# Editing a minibinder against an acyl carrier protein

The starting design is a helical minibinder of 87 residues, set against an acyl carrier protein from Enterobacterales (possibly one domain of it).

Target sequence: MVTDDIAKQVIDLVTRRSGVYMFRRKKYDTYTEESNIHFDVKLDQDDVEELMEEYFSKFQVKREGFKIETYYPEVTFSWNPFEKQIVDIPDFTIGMLIESAKAGKWLYD

Starting design: MSYLEKLKRYLFLERMAIEAIKKNDAITLKEILKELDPKEFMELAKKIYPMVEGNPELERVLQRQYQGAFIMYHKEIKKELKENANN

The two are predicted to dock like this:
């Protein structure tokens, strides 16, 4: 693998898996290391499960302590979700994927 | 963005979501719901939930968007509380 291109290859993977374009165009969006998978890429848990499975395999990244529920906690459906206790959800960024790919293992809790 | 522009966009998205549900088009529904902020999603979800009830594929689309709205909303509120509390 060309080491200079790890970041590009991770971004390409995320971009390819960012889904069908109806109101946002993939070719008009440019993701960076600072792009947030929740807010910028807007991938749901099912999308991320597929993304991470390909990511770990493609970049030979040891999973270590990675758990999808750390970033996509289970929530009980409620018509008034904004009254529920606040949950501390860590950031989930493309940069985290890039750094872990460079290290060969998932670096975050 | 003006209030009227947001309202017009919301009503357009609502119409499209209802049409996607009638066509049993989970992929289109998912893409439409991604365009809503958390409060818009919860408002629309109240209207369309009876239409998807009993359809596991469409229910899952709503459940996943709810999870996403929950994440976005609570991270924003957590940030605001932290800034106000100063500790």
């Amino acid at each position: 693998m060309v080491t200079d291109d790890i970041a590009k290859q991770v971004i390409d993977l995320v971009t390819r898996r960012s889904g069908v374009y109806m109101f946002r165009r993939k070719k008009y969006d440019t993701y960076t290391e600072e792009s947030n998978i929740h807010f910028d890429v807007k991938l749901d848990q099912d999308d991320v499960e597929e993304l991470m499975e390909e990511y770990f395999s493609k970049f030979q990244v040891k999973r270590e302590g990675f758990k999808i529920e750390t970033y996509y906690p289970e929530v009980t459906f409620s018509w008034n979700p904004f009254e529920k206790q606040i949950v501390d959800i860590p950031d989930f960024t493309i940069g985290m994927l890039i750094e872990s790919a460079k290290a060969g293992k998932w670096l975050y809790d | 963005m003006s209030y009227l522009e947001k309202l017009k966009r919301y009503l357009f998205l609502e119409r499209m979501a209802i049409e996607a549900i009638k066509k049993n088009d989970a992929i289109t529904l998912k893409e439409i719901l991604k365009e809503l902020d958390p409060k818009e999603f919860m408002e629309l979800a109240k209207k369309i939930y009876p239409m998807v009830e009993g359809n596991p594929e469409l229910e899952r689309v709503l459940q996943r968007q709810y999870q996403g709205a929950f994440i976005m909303y609570h991270k924003e509120i957590k940030k605001e509380l932290k800034e106000n509390a100063n500790n």

All structures and binding changes described here are predicted by computation, not observed in experiments. Residues belong to the binder unless labelled as the target's.

The binder meets mostly loops. Helices 1 and 2 rest against target V20, M22 and F23, while binder K30 pairs with target D44 and D47. Helix 3 gathers around target W79. Helix 4 runs from the acidic target D46, past target H38, F39 and Y72, toward target I86 and D91. Each step edits the best design so far, called the baseline, and is compared with it.

## Step 1: E31→K and E35→N

E31→K with E35→N is expected to reduce affinity. On helix 2, E31 lies against target V20 and M22, and binder E35 against target F23. The lysine only grazes target M22, and the asparagine finds no lasting partner. Glutamate can pack through its carbon stem, and losing that packing may be the cost. The baseline stays.

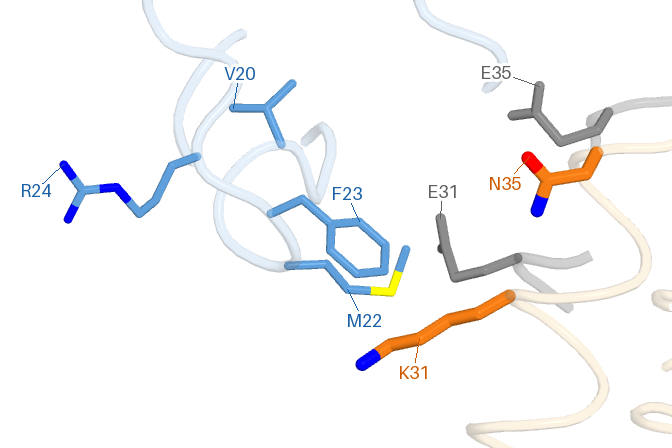
E31→K and E35→N near target V20, M22 and F23, with old side chains gray, new ones orange and target residues blue. Dashes in these pictures mark polar contacts in a single prediction; some don't hold up in repeat predictions, and the text doesn't count them.

## Step 2: M16→I, R64→Y and F70→S

With M16→I, R64→Y and F70→S, the design is predicted to bind far worse and is dropped. In the baseline, M16 touches target F23, binder R64 forms a salt bridge with target D46, and binder F70 covers target V75 and V87. The edited binder cannot be placed reliably, so no new contacts show which edit matters.

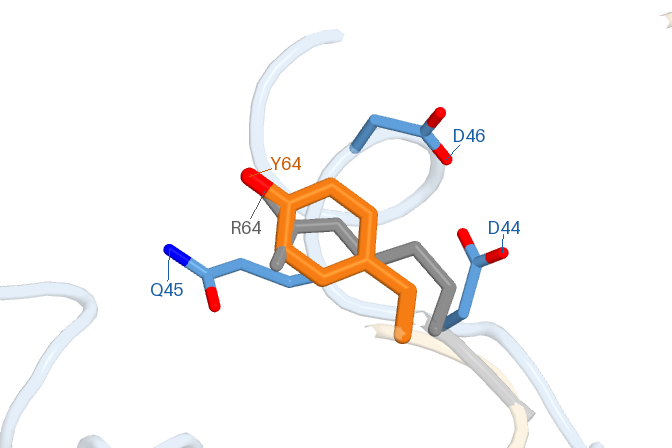
R64→Y with target D44, Q45 and D46.

## Step 3: L13→D and E31→M

L13→D and E31→M leave predicted affinity about the same. Position 13, previously without a partner, gains a salt bridge to target R24. Position 31 trades target V20 and M22 for target Y21 and F23, aromatic surfaces that suit methionine. An acid at 31 thus seems dispensable in this pairing. Neither edit is kept.

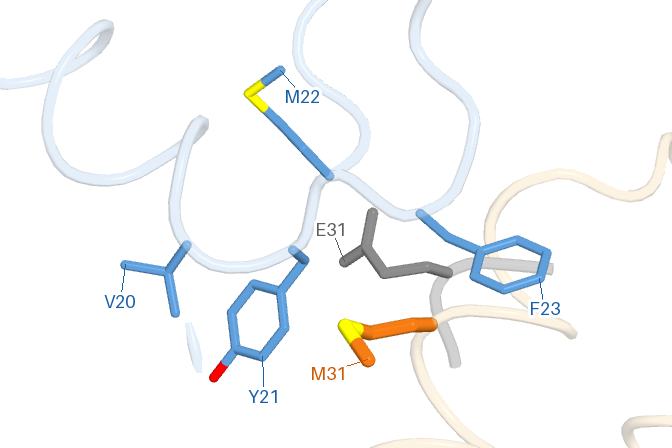
E31→M beside target V20, Y21, M22 and F23.

## Step 4: K46→R and L81→Y

K46→R with L81→Y is expected to make little difference to binding. Arginine keeps lysine's packing against target W79 and adds a hydrogen bond to its backbone, while tyrosine gives up leucine's contact with target I86. Gain and loss may cancel, or both may be small. The baseline is unchanged.

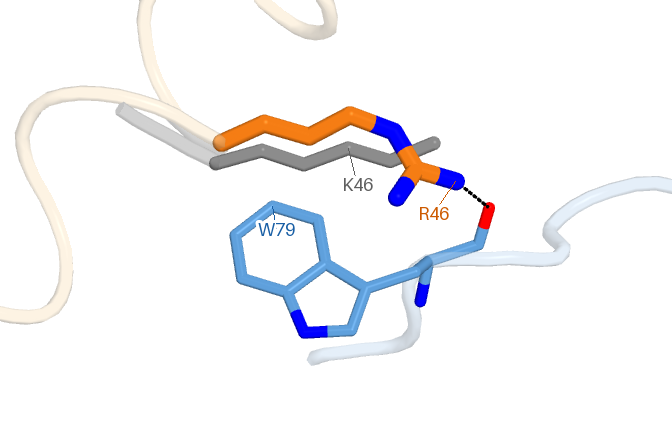
K46→R beside target W79.

## Step 5: T28→V, Y66→H and H74→V

Together, T28→V, Y66→H and H74→V are expected to enhance affinity. V28 rests on target M22, as threonine does. The smaller H66 keeps target F77, P81 and the hydrogen bond to the target S78 backbone, but loses target V75 and T76. Where binder H74 only skims a loop, valine settles against target V87 and I89. Binder K34 also gains a hydrogen bond to the target K42 backbone.

Closer packing at 74 is a plausible cause, though no edit is tested alone. All three enter the baseline.

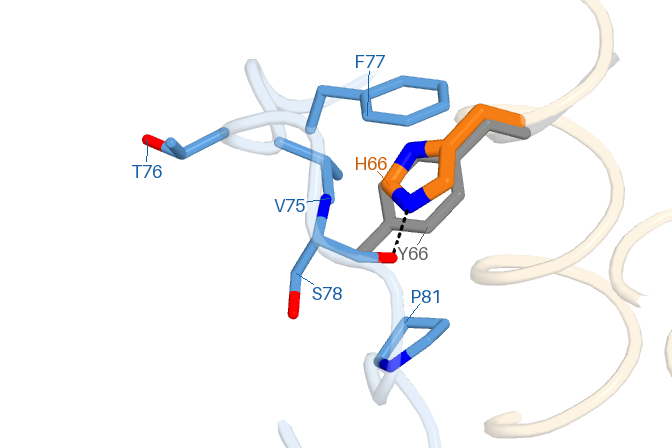
Y66→H with target V75, T76, F77, S78 and P81.

## Step 6: I27→F, A45→D and K75→Y

The combination I27→F, A45→D and K75→Y is predicted to bind worse and is set aside. Position 27 loses a faint touch on target V20. Binder position 45 lets go of target W79, as do binder K46 and Y49, perhaps because a carboxylate suits the indole face poorly. Y75 reaches target H38 and F39 and still bonds to the target P90 backbone, but lacks lysine's salt bridge to target D91.

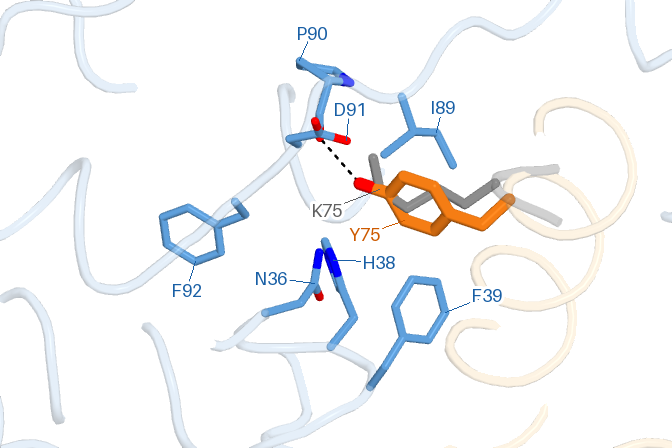
K75→Y among target H38, F39, I89, P90 and D91.

## Step 7: V28→Y, E31→N and Y49→V

V28→Y, E31→N and Y49→V are expected to reduce affinity. V49 still meets target W79, but binder Y28 only brushes target M22, and binder N31 loses glutamate's packing on target V20 and F23. Binder M16 and I32 also leave target F23, which suggests that this whole patch loosens. The baseline stands.

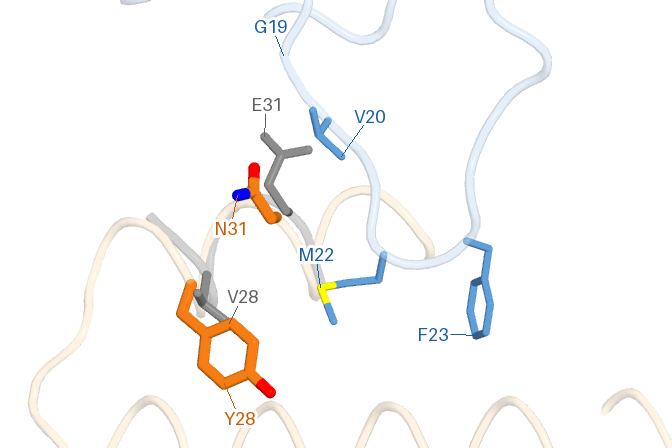
E31→N and V28→Y near target V20, M22 and F23.

## Step 8: E31→R, K46→G and I71→F

After E31→R, K46→G and I71→F, predicted binding is far worse, and the edits are discarded. The original residues serve separate patches: respectively target V20 and F23, target W79, and target H38, Y72 and I89. Glycine may weaken helix 3 and phenylalanine may crowd its site, but there is no dependable model of the complex to check either idea.

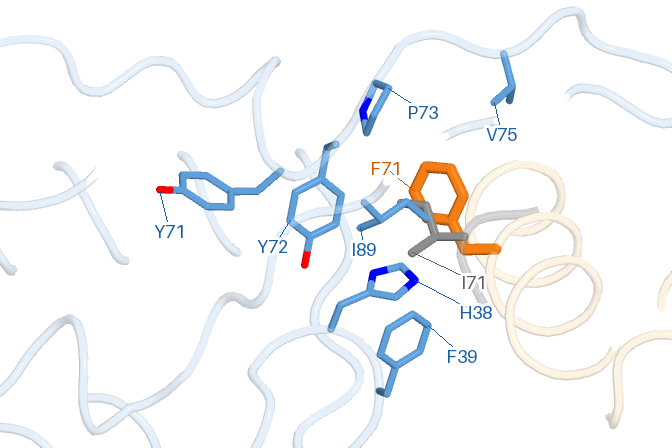
I71→F with target H38, F39, Y72 and I89.

## Step 9: Q67→E and I71→P

Q67→E with I71→P is expected to reduce affinity sharply. Q67 hydrogen-bonds to target Q45 and the backbone of target Y72 and P73. Glutamate, whose charged side chain cannot donate hydrogen bonds, keeps none of these. Proline loses isoleucine's packing on target H38, Y72 and I89, and probably distorts helix 4. The binder shifts on the target, and neither edit survives.

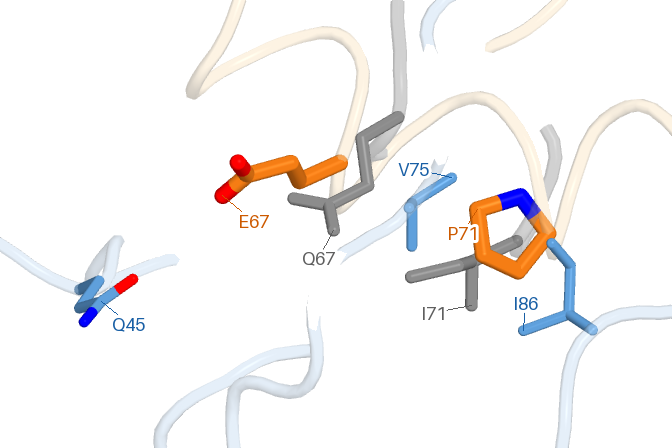
I71→P and Q67→E near target Q45, V75 and I86, with the old binder laid onto the new pose.

## Step 10: A69→W and K75→I

A design carrying A69→W and K75→I is predicted to bind worse and is not kept. Tryptophan reaches target P81, where alanine only skims target F82, but binder M42 and H66 lose their own hold on that proline. I75 lies against target H38 and F39, giving up lysine's backbone hydrogen bonds and salt bridge to target D91. Step 6 loses the same bridge, hinting that it matters.

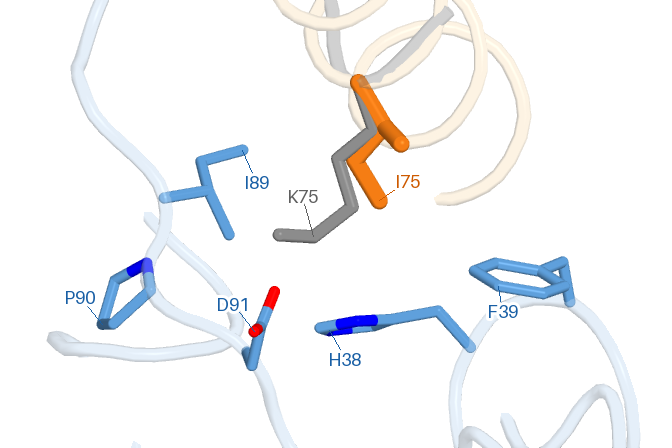
K75→I among target H38, F39, I89, P90 and D91.

## Step 11: K30→L, E31→A and E35→D

K30→L, E31→A and E35→D are expected to reduce affinity greatly, so the baseline stays. Leucine cannot replace lysine's salt bridges to target D44 and D47, and the other edits shorten side chains facing target V20 and F23. With no trustworthy placement of this variant, lost charge pairing and reach remain possible explanations only.

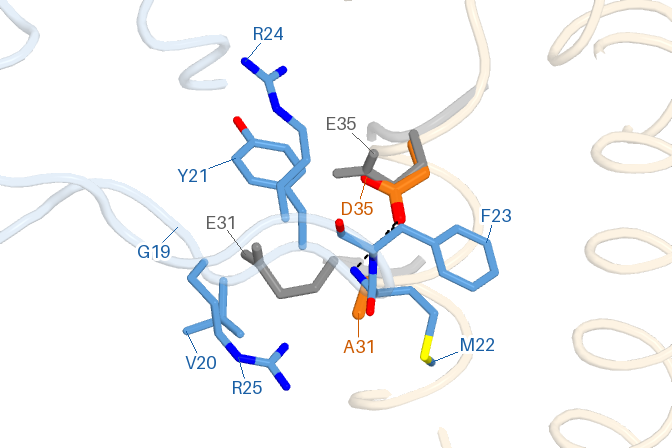
E35→D and E31→A with the target loop from G19 to R25.

## Step 12: K46→R, R60→Y and Y73→L

With K46→R, R60→Y and Y73→L, the binder is predicted to bind far worse. Position 46 stays on target W79. Binder Y60 replaces a salt bridge to target D46 with a hydrogen bond and packing, while binder L73 loses tyrosine's packing and backbone hydrogen bond at target F82. Since K46→R is tolerated in step 4, suspicion falls on the other two. None is retained.

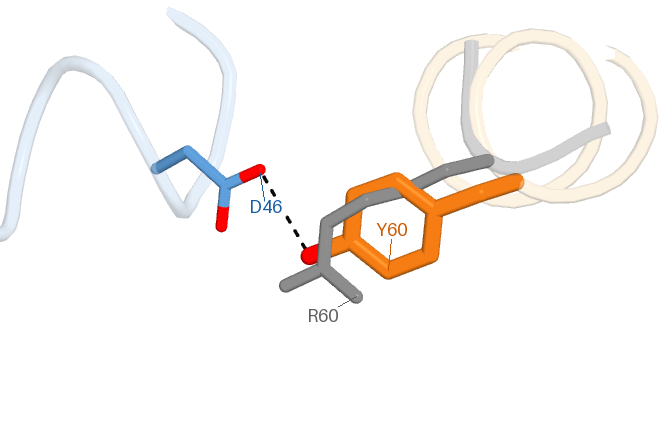
R60→Y beside target D46.

## Step 13: A45→S and L62→K

A45→S and L62→K are expected to reduce affinity and are dropped. Position 62 loses only a glancing contact with target F77. Serine loses alanine's contact with target W79, and binder K46 and Y49 lose that ring too, while binder F70 and Y73 pick it up. The resemblance to step 6 suggests that a polar residue at 45 unsettles the tryptophan's seat.

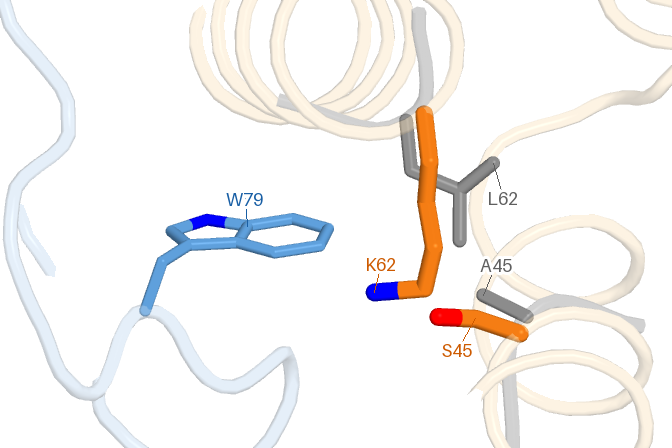
A45→S and L62→K with target W79.

## Step 14: K39→I, G68→L and F70→Y

The design with K39→I, G68→L and F70→Y is predicted to bind better. Position 39 hardly reaches target F82 before or after. Leucine at 68 packs against target H38, K42 and L43, where glycine offers no side chain. Binder Y70 stays on target V75 and adds a hydrogen bond to the target Q85 backbone, and binder Q65 gains one to target D44.

Filling space with a residue that favors helices could help, as could the new bonds. All three edits join the baseline.

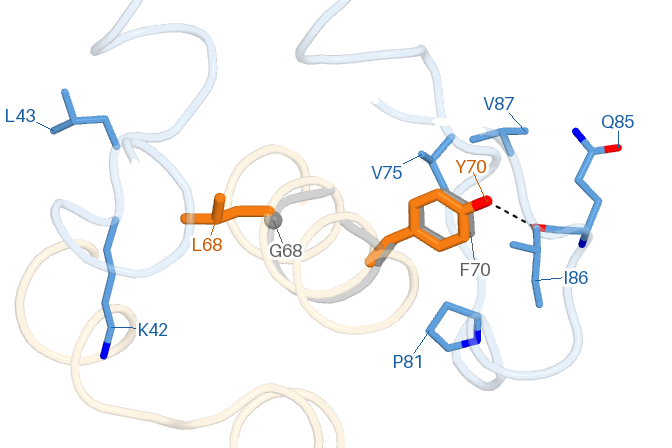
F70→Y and G68→L with target K42, L43, V75 and Q85.

## Step 15: A45→M and H66→Y

A45→M and H66→Y leave expected affinity essentially unchanged and are not adopted. Methionine keeps target W79 and adds target F77, consistent with a nonpolar preference at 45. Tyrosine adds target V75 and P81 to histidine's contacts, while binder Q65 loses its bond to target D44. Broader contact need not improve a prediction.

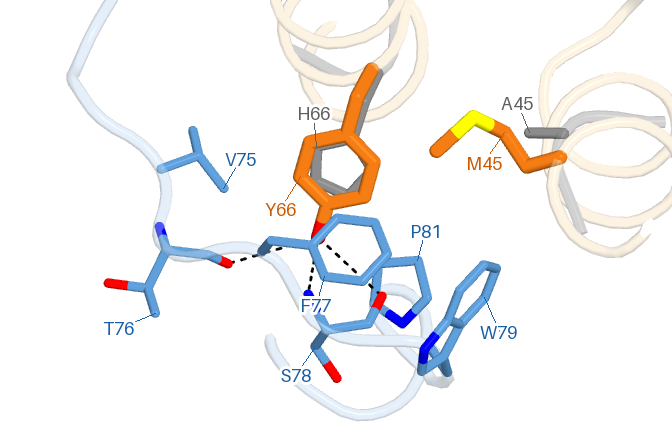
H66→Y and A45→M with target V75, F77, S78, W79 and P81.

## Step 16: L13→F, Y73→F and V74→A

With L13→F, Y73→F and V74→A, the design is predicted to bind about as well as the baseline, which stays. F13 turns a light touch on target F23 into steady packing. Binder F73 keeps target F82 and adds target P81, whereas alanine at 74 largely loses valine's contact with target I86. Set beside step 12, this suggests that the ring at 73 matters more than its hydroxyl.

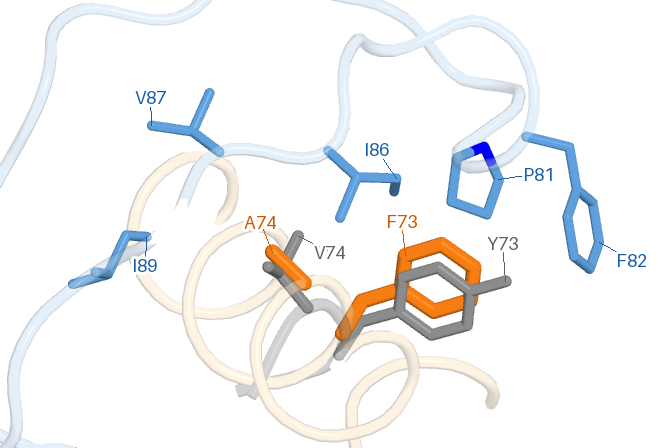
Y73→F and V74→A near target P81, F82, I86, V87 and I89.

## Step 17: H66→D and L68→G

H66→D with L68→G is expected to reduce affinity steeply. Aspartate forms a salt bridge with target K84 but loses histidine's bond to the target S78 backbone, and places a charge against target F77 and W79. Glycine exchanges leucine's packing on target H38, K42 and L43 for a backbone hydrogen bond to target H38. This fits a useful role for binder L68, although the aspartate may share the blame. Both edits are rejected.

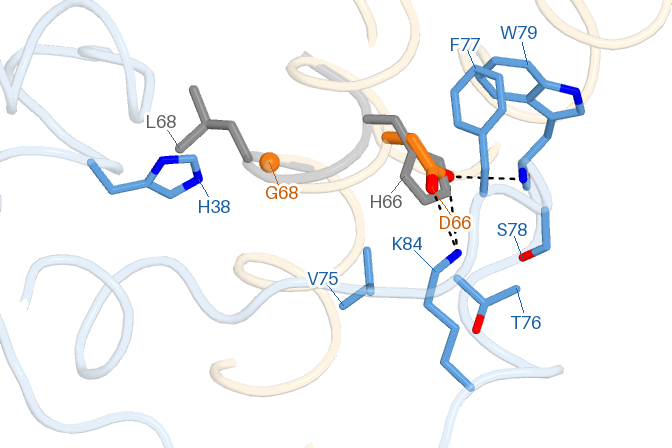
H66→D and L68→G with target H38, F77, S78, W79 and K84.

## Step 18: R64→L and M72→Q

R64→L and M72→Q bring no clear change in predicted binding and are not carried forward. Leucine still lies against target D44 and D46, without arginine's salt bridge or its hydrogen bond to target Q45. Glutamine keeps methionine's contact with target F39 and bonds to the target H38 backbone. Either the charge at 64 is dispensable or new bonds offset its loss.

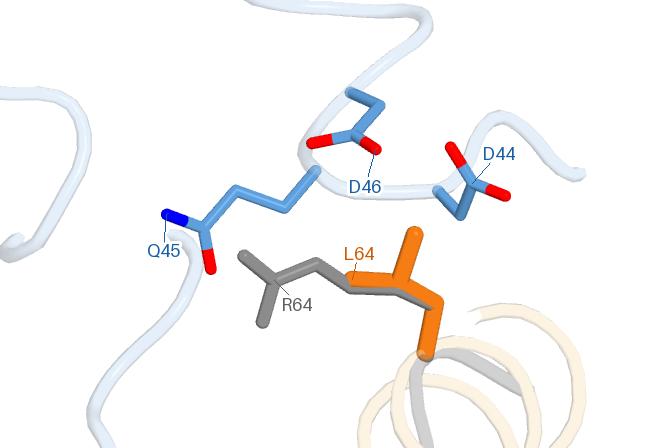
R64→L beside target D44, Q45 and D46.

## Step 19: M72→I and V74→Q

M72→I and V74→Q are expected to enhance affinity, and both are kept. Isoleucine covers target H38 and F39, as methionine does. Glutamine swaps valine's packing on target I86 for hydrogen bonds to the backbone of target Q85 and V87. Binder L81 now meets target I86, while binder Y70 loses its bond to target Q85. An amide can both donate and accept hydrogen bonds, so it may suit this loop's backbone, though its effect is not separated from isoleucine's.

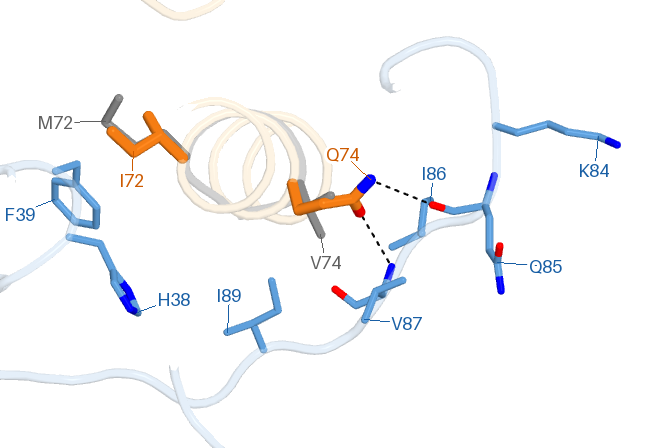
V74→Q and M72→I with target H38, F39, Q85, I86 and V87.

## The resulting design

The best design is that of step 19, predicted to bind far better than the start. Its net edits are T28→V, K39→I, Y66→H, G68→L, F70→Y, M72→I and H74→Q.

Its sequence: MSYLEKLKRYLFLERMAIEAIKKNDAIVLKEILKELDPIEFMELAKKIYPMVEGNPELERVLQRQHQLAYIIYQKEIKKELKENANN

The interface is modelled with confidence, although binder R9 sits close to the like charge of target R25.

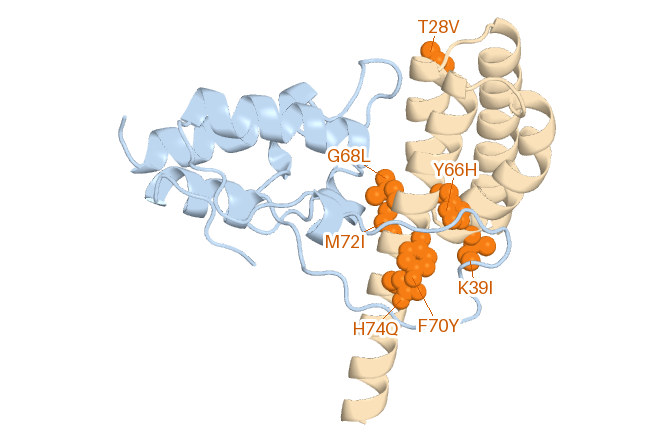
The whole final complex, with the target pale blue, the binder pale orange and side chains that differ from the start as orange spheres.

## What this target wants from a binder

Because edits come in groups, preferences at single positions are inferences. The predictions favor an interface carried by helix 4, with aliphatic side chains at binder 68, 71 and 72 against the surface around target H38. They also favor side chains that bond to loop backbone: glutamine at binder 67 and 74, and histidine or tyrosine at 66. Aromatic rings suit binder 70 and 73, facing target V75 and F82.

Around this core, the predictions favor a nonpolar residue at binder 45 beside target W79, and sustained packing by helices 1 and 2 on target M22 and F23. Positive charges appear useful at binder 30 for target D44 and D47, at binder 60 for target D46, and at binder 75 for target D91. The charge at binder 64 looks more negotiable.

The predictions argue against combinations that remove the salt bridges at binder 30, 60 or 75, make 45 polar, put acids at 66 or 67, strip away the side chain at 68, or place proline or phenylalanine at 71.